# Substitutions in a minibinder against a transthyretin-like protein

The target is a transthyretin-like family protein from Spiruromorpha.

Target sequence: MRKQSFEIHGQFMCGEKPLHRAAIELWDDERSLLKSIIYILMQRRGPNDAYLARTNTNEYGEFTINATYQSETKVNPYIYVYHRCDADELPISKSRPKFKLWRTFVVKIPEKYVYDGDQALQQFDLGVYNLQFQFAVNFFFLSNNVKLI

Starting binder sequence: MRRELVPGVIILEEVRDGDRIYLFVKTERGEFEVIELVKVSEDLAAVKNVYVFEGADEEEAYEVARELREALRRR

All structures and binding effects here are computed predictions, not experimental measurements.

## Trial 1: Val9→His, Tyr22→Arg, Val50→Ile

In the starting binder, Val9 rests against target Arg44 and Tyr22 against target Leu90, while Val50 touches target Gln43 and pairs backbones with target Thr104. With these substitutions, predicted binding weakens sharply.

The binder shifts. His9 gains a hydrogen bond to target Arg44 and Ile50 keeps valine's contacts, but Arg22 loses touch with the target. Trading an aromatic ring for a charge beside leucine may be costly, though the substitutions aren't separated.

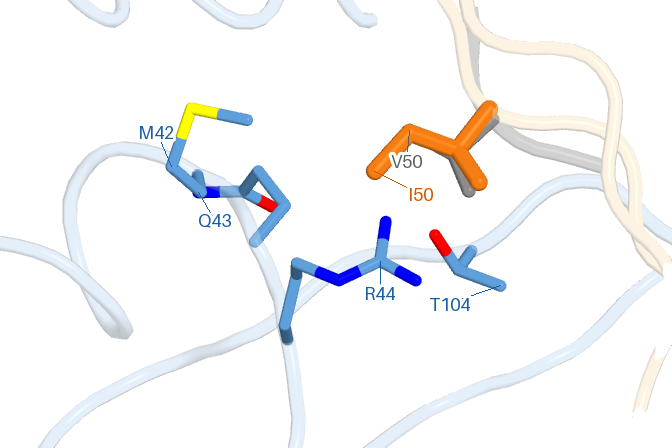
Val50→Ile near target Gln43 and Thr104, with the old side chain gray, the new one orange and target residues blue. In every panel, a dashed line is a polar contact in that particular model; the text goes by what most predictions agree on, which may be fewer bonds.

## Trial 2: Val6→Ile, Asp43→Ile, Glu60→Asp

Back in the starting binder, loop residue Val6 touches target Met42 and Leu148, Asp43 meets target Phe141 and Leu142, and helical Glu60 lies against target Lys98 and Phe99. Let's take these together: they help predicted binding, and all are carried forward.

Ile6 reaches target Ile38, Tyr39 and Leu148, Ile43 keeps aspartate's contacts, and Asp60 adds a salt bridge to target Lys98. Better hydrophobic packing or charge pairing could each contribute.

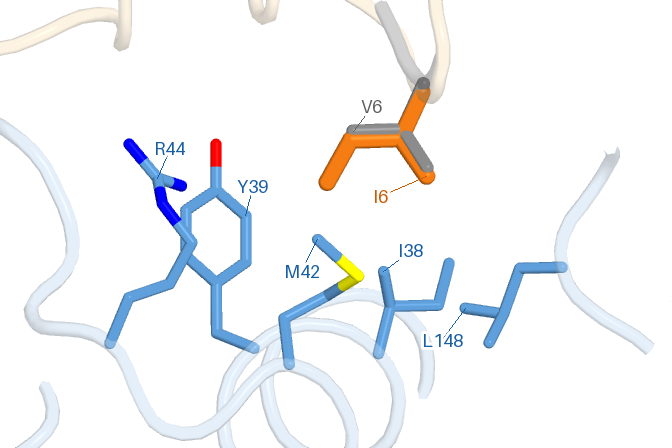
Val6→Ile with target Ile38, Tyr39, Met42 and Leu148.

## Trial 3: Ile6→Tyr

In the best design so far, Ile6 sits among target Ile38, Tyr39 and Leu148. What happens to predicted binding with tyrosine is that it stays about level, so isoleucine remains.

Tyr6 touches target Ile38 and Met42 and hydrogen-bonds to target Arg44, apparently an even exchange of contacts.

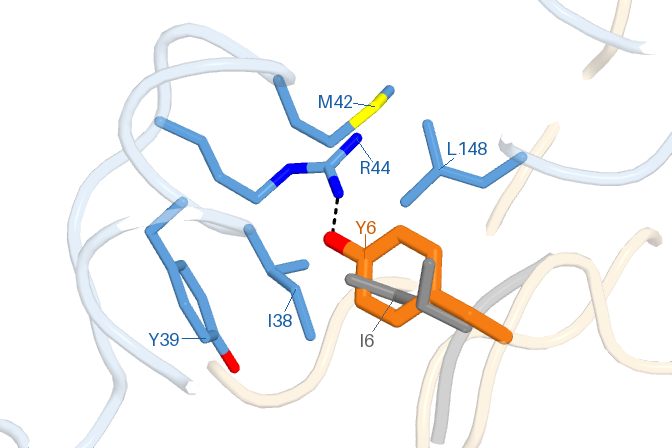
Ile6→Tyr with target Ile38, Tyr39, Met42, Arg44 and Leu148.

## Trial 4: Glu33→Ala, Leu37→Gln, Ile43→Met

On the binder's third strand, Glu33 grazes target Arg44 and Leu37 covers target Phe140. In the following loop, Ile43 meets target Phe141 and Leu142. This variant's modelled grip loosens.

Ala33 makes no lasting contact, Gln37 leaves target Phe140, and Met43 only brushes target Phe141, losing the backbone hydrogen bond to target Leu142. Poorer coverage of the phenylalanines is a plausible cause.

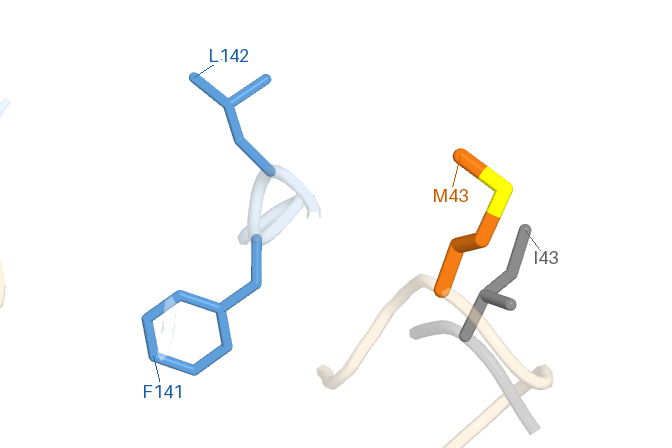
Ile43→Met beside target Phe141 and Leu142.

## Trial 5: Leu23→Ile

Leu23, on the binder's second strand, leans on target Val146. With isoleucine, predicted binding improves, making this the best design so far.

Ile23 touches the same valine, so the contacts don't explain the gain. Its β-branched side chain may suit the strand better.

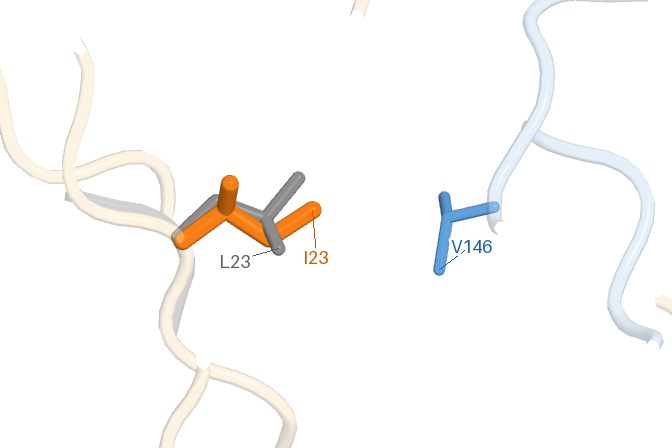
Leu23→Ile beside target Val146.

## Trial 6: Val52→Ile

Val52, on the binder's fourth strand, pairs backbones with target Trp102 and touches both it and target Thr104. Consider isoleucine here: it hardly changes predicted binding, and valine stays.

The contacts persist, suggesting room for the extra methyl group but little reward.

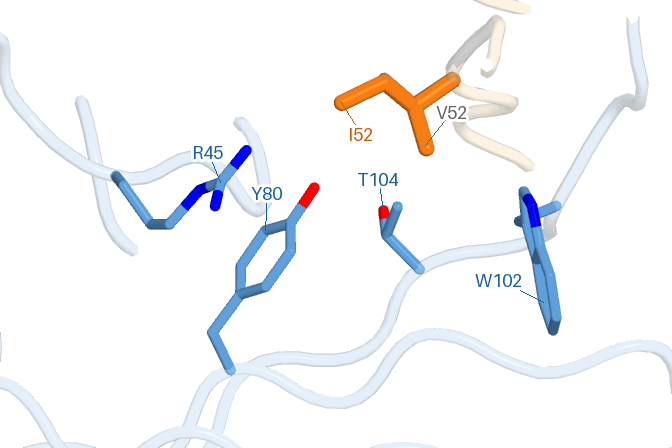
Val52→Ile with target Trp102 and Thr104.

## Trial 7: Ile21→Asp

Ile21, on the binder's second strand, sits against target Leu142. What happens to computed binding with aspartate is that it goes down.

Asp21 finds no stable partner, and binder Arg3 loses its hydrogen bond to target Asn145. A carboxylate prefers water, so it probably makes a poor neighbor for leucine.

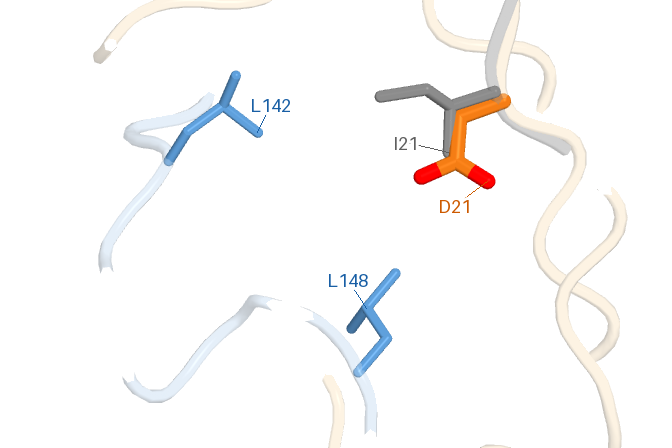
Ile21→Asp with target Leu142 and Leu148.

## Trial 8: Glu42→Asp

Binder loop residue Glu42 only skims target Leu142. The aspartate variant's predicted grip neither tightens nor loosens appreciably, and glutamate stays.

Asp42 is equally peripheral, so shortening the side chain while keeping its charge probably matters little.

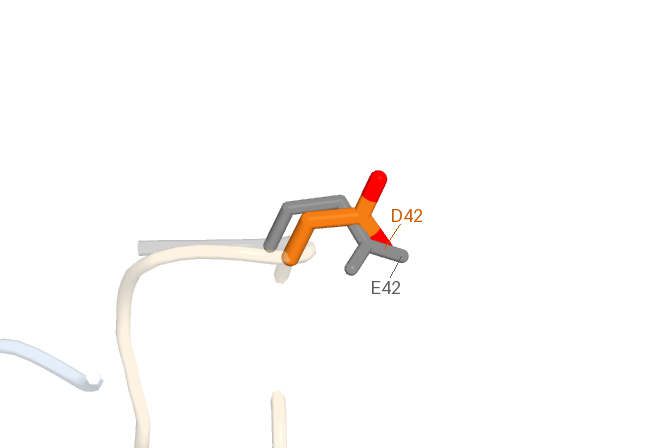
Glu42→Asp, with no target residue near enough to draw.

## Trial 9: Glu33→Ala, Ile43→Asp, Val52→Ile

In the best design so far, Glu33 forms a salt bridge with target Arg44, Ile43 meets target Phe141 and Leu142, and Val52 meets target Trp102 and Thr104. With these substitutions, modelled binding weakens greatly.

Ala33 loses the bridge, Asp43 keeps isoleucine's contacts, and Ile52 additionally reaches target Tyr82. Since Val52→Ile alone is about neutral, suspicion falls on the missing bridge, the charge returned beside phenylalanine, or both.

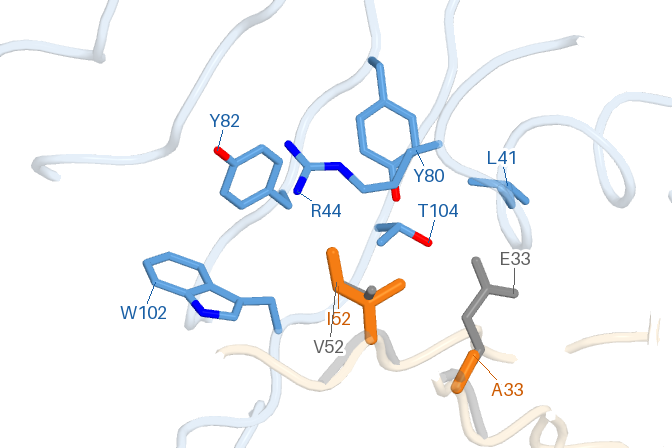
Val52→Ile and Glu33→Ala with target Arg44, Tyr82, Trp102 and Thr104.

## Trial 10: Glu54→Asp

Glu54, on the binder's fourth strand, pairs backbones with target Lys100 and both touches and hydrogen-bonds to target Trp102. Let's look at aspartate: it leaves predicted binding essentially unchanged and isn't kept.

Asp54 preserves these interactions, so glutamate's extra length seems dispensable.

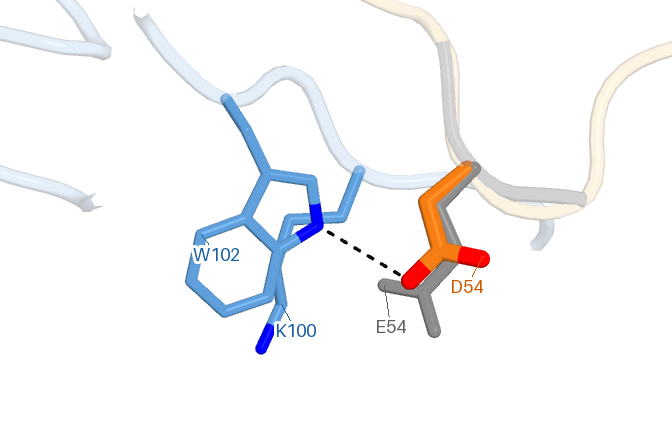
Glu54→Asp beside target Lys100 and Trp102.

## Trial 11: Tyr22→Ala

Tyr22 extends from the binder's second strand onto target Leu90. What happens to predicted binding with alanine is that it drops.

Ala22 no longer reaches the leucine. Arginine also loses this contact in trial 1, suggesting that the ring supplies useful hydrophobic surface.

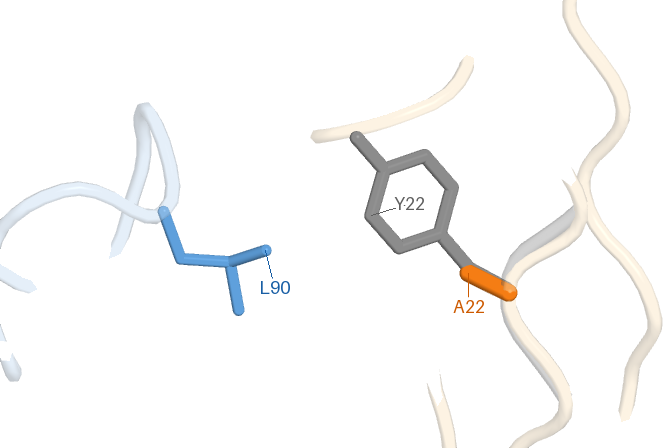
Tyr22→Ala beside target Leu90.

## Trial 12: Leu44→Glu, Val52→Ile, Leu68→Phe

Binder Leu44 touches target Phe139 and Ile149, Val52 meets target Trp102 and Thr104, and helical Leu68 rests on target Pro91 and Ile92. This variant's computed grip loosens.

Ile52 keeps valine's contacts and Phe68 adds target Leu90, but Glu44 loses target Ile149, and binder Ala46 leaves target Phe139. Placing a charge in that hydrophobic patch is a likely cost, although the bulkier Phe68 could contribute.

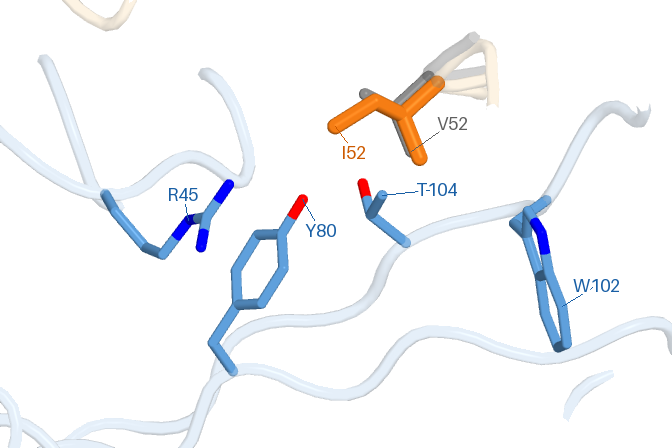
Val52→Ile with target Arg45, Tyr80, Trp102 and Thr104.

## Trial 13: Val9→Ile, Arg16→Glu, Ala45→Leu

Binder Val9 and Arg16 graze target Arg44 and Val146, respectively. Ala45, on the fourth strand, pairs backbones with target Phe140 and touches target Leu142. With these substitutions, predicted binding falls steeply.

Ile9 settles against target Arg44, Glu16 has no lasting contact, and Leu45 meets target Phe141 while losing alanine's interactions. Leucine may be too bulky for the strands to pair here, though its effect isn't isolated.

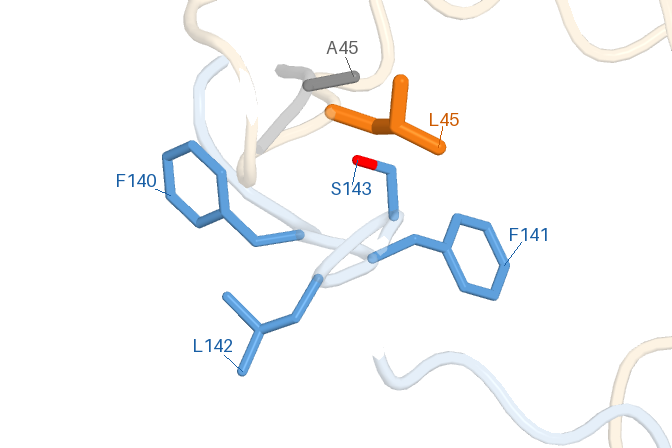
Ala45→Leu with target Phe140, Phe141 and Leu142.

## Trial 14: Glu67→Pro

From the binder's helix, Glu67 forms a salt bridge with target Arg96 and hydrogen-bonds to the backbone of target Ser93. Take proline here: it badly hurts predicted binding.

Both interactions vanish, as does the bridge from binder Asp57 to target Lys98. Proline lacks the amide hydrogen a helix needs, so distortion probably compounds the loss.

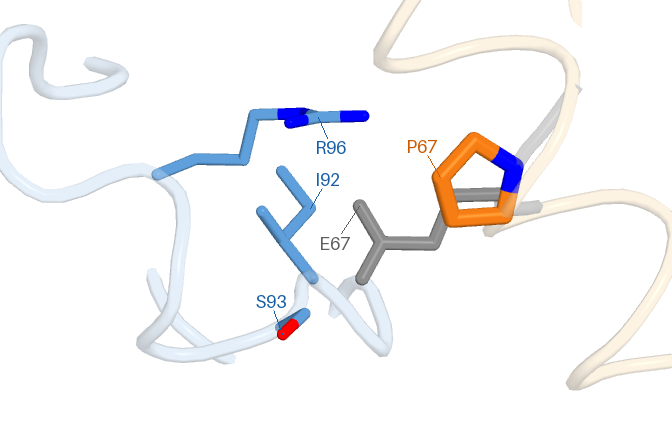
Glu67→Pro with target Ile92, Ser93 and Arg96.

## Trial 15: Tyr22→His, Lys39→Arg, Asn49→Thr

On the binder's strands, Tyr22 touches target Leu90, Lys39 lies against target Leu142, and Asn49 hydrogen-bonds to target Arg103. What happens to predicted binding with these substitutions is that it plunges.

No reliable bound arrangement emerges, so contacts cannot explain the result. Histidine may cover the leucine poorly, or threonine may miss the arginine, but both are guesses.

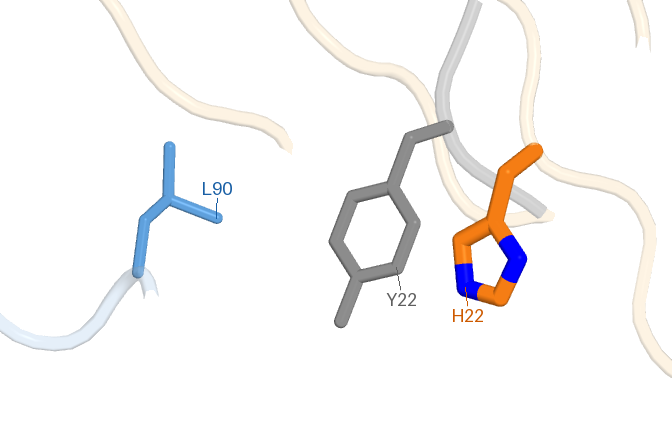
Tyr22→His near target Leu90, with the variant laid onto the earlier design's pose.

## Trial 16: Glu42→Lys, Leu44→Phe, Asp60→Tyr

Binder Glu42 skims target Leu142, Leu44 touches target Phe139 and Ile149, and Asp60 bridges to target Lys98 while touching target Phe99. This variant's modelled grip slackens.

Lys42 remains peripheral, and Phe44 trades target Phe139 for Phe141. Tyr60 keeps only target Phe99, and target Lys98 loses its bridges to binder positions 57 and 60. That lost charge pairing may explain part of the decline.

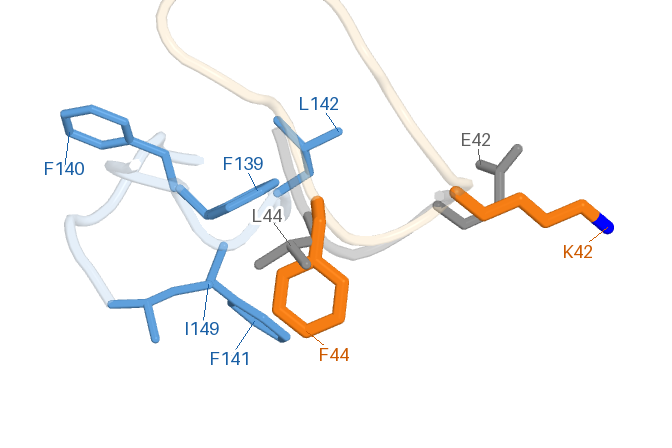
Leu44→Phe and Glu42→Lys with target Phe139, Phe141, Leu142 and Ile149.

## The design with Val6→Ile, Leu23→Ile, Asp43→Ile and Glu60→Asp

The best design overall comes from trial 5. It is predicted to bind better than the starting binder, with a confidently modelled interface.

Final binder sequence: MRRELIPGVIILEEVRDGDRIYIFVKTERGEFEVIELVKVSEILAAVKNVYVFEGADEEDAYEVARELREALRRR

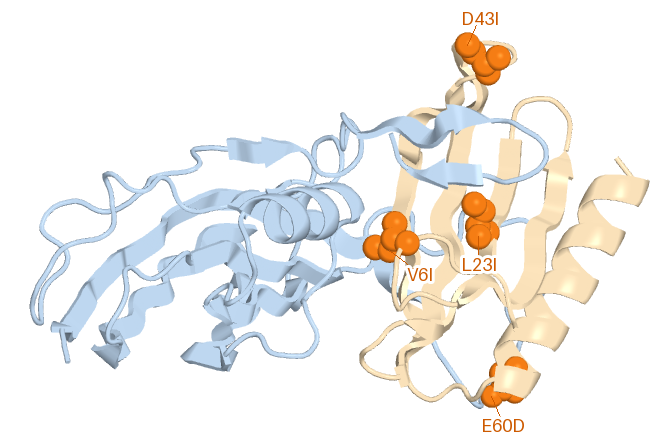
The final complex, with the target pale blue, the binder pale orange and side chains that differ from the start as orange spheres.

## What this target wants from a binder

The predictions favor a binder strand whose positions 45, 47, 50, 52 and 54 pair backbones with target Phe140, Asn138, Thr104, Trp102 and Lys100, respectively. A small residue appears safest at 45, while 52 accepts valine or isoleucine and 54 either acidic residue.

Around that strand, they favor hydrophobic cover: binder Ile21 on target Leu142, Tyr22 on target Leu90, and Ile23 on target Val146, each supported by a single substitution. Combined substitutions point less firmly to leucine at binder positions 37 and 44 and isoleucine at 43, against target Phe139 through Phe141. Binder position 6 takes isoleucine or tyrosine.

Acidic residues appear to suit the target's basic ones: binder Glu33 for target Arg44, Asp57 and Asp60 for target Lys98, and Glu67 for target Arg96. The predictions argue against removing those pairings, putting charges on the hydrophobic patches, trimming binder Tyr22, crowding the paired strand at 45, or placing proline within the helix.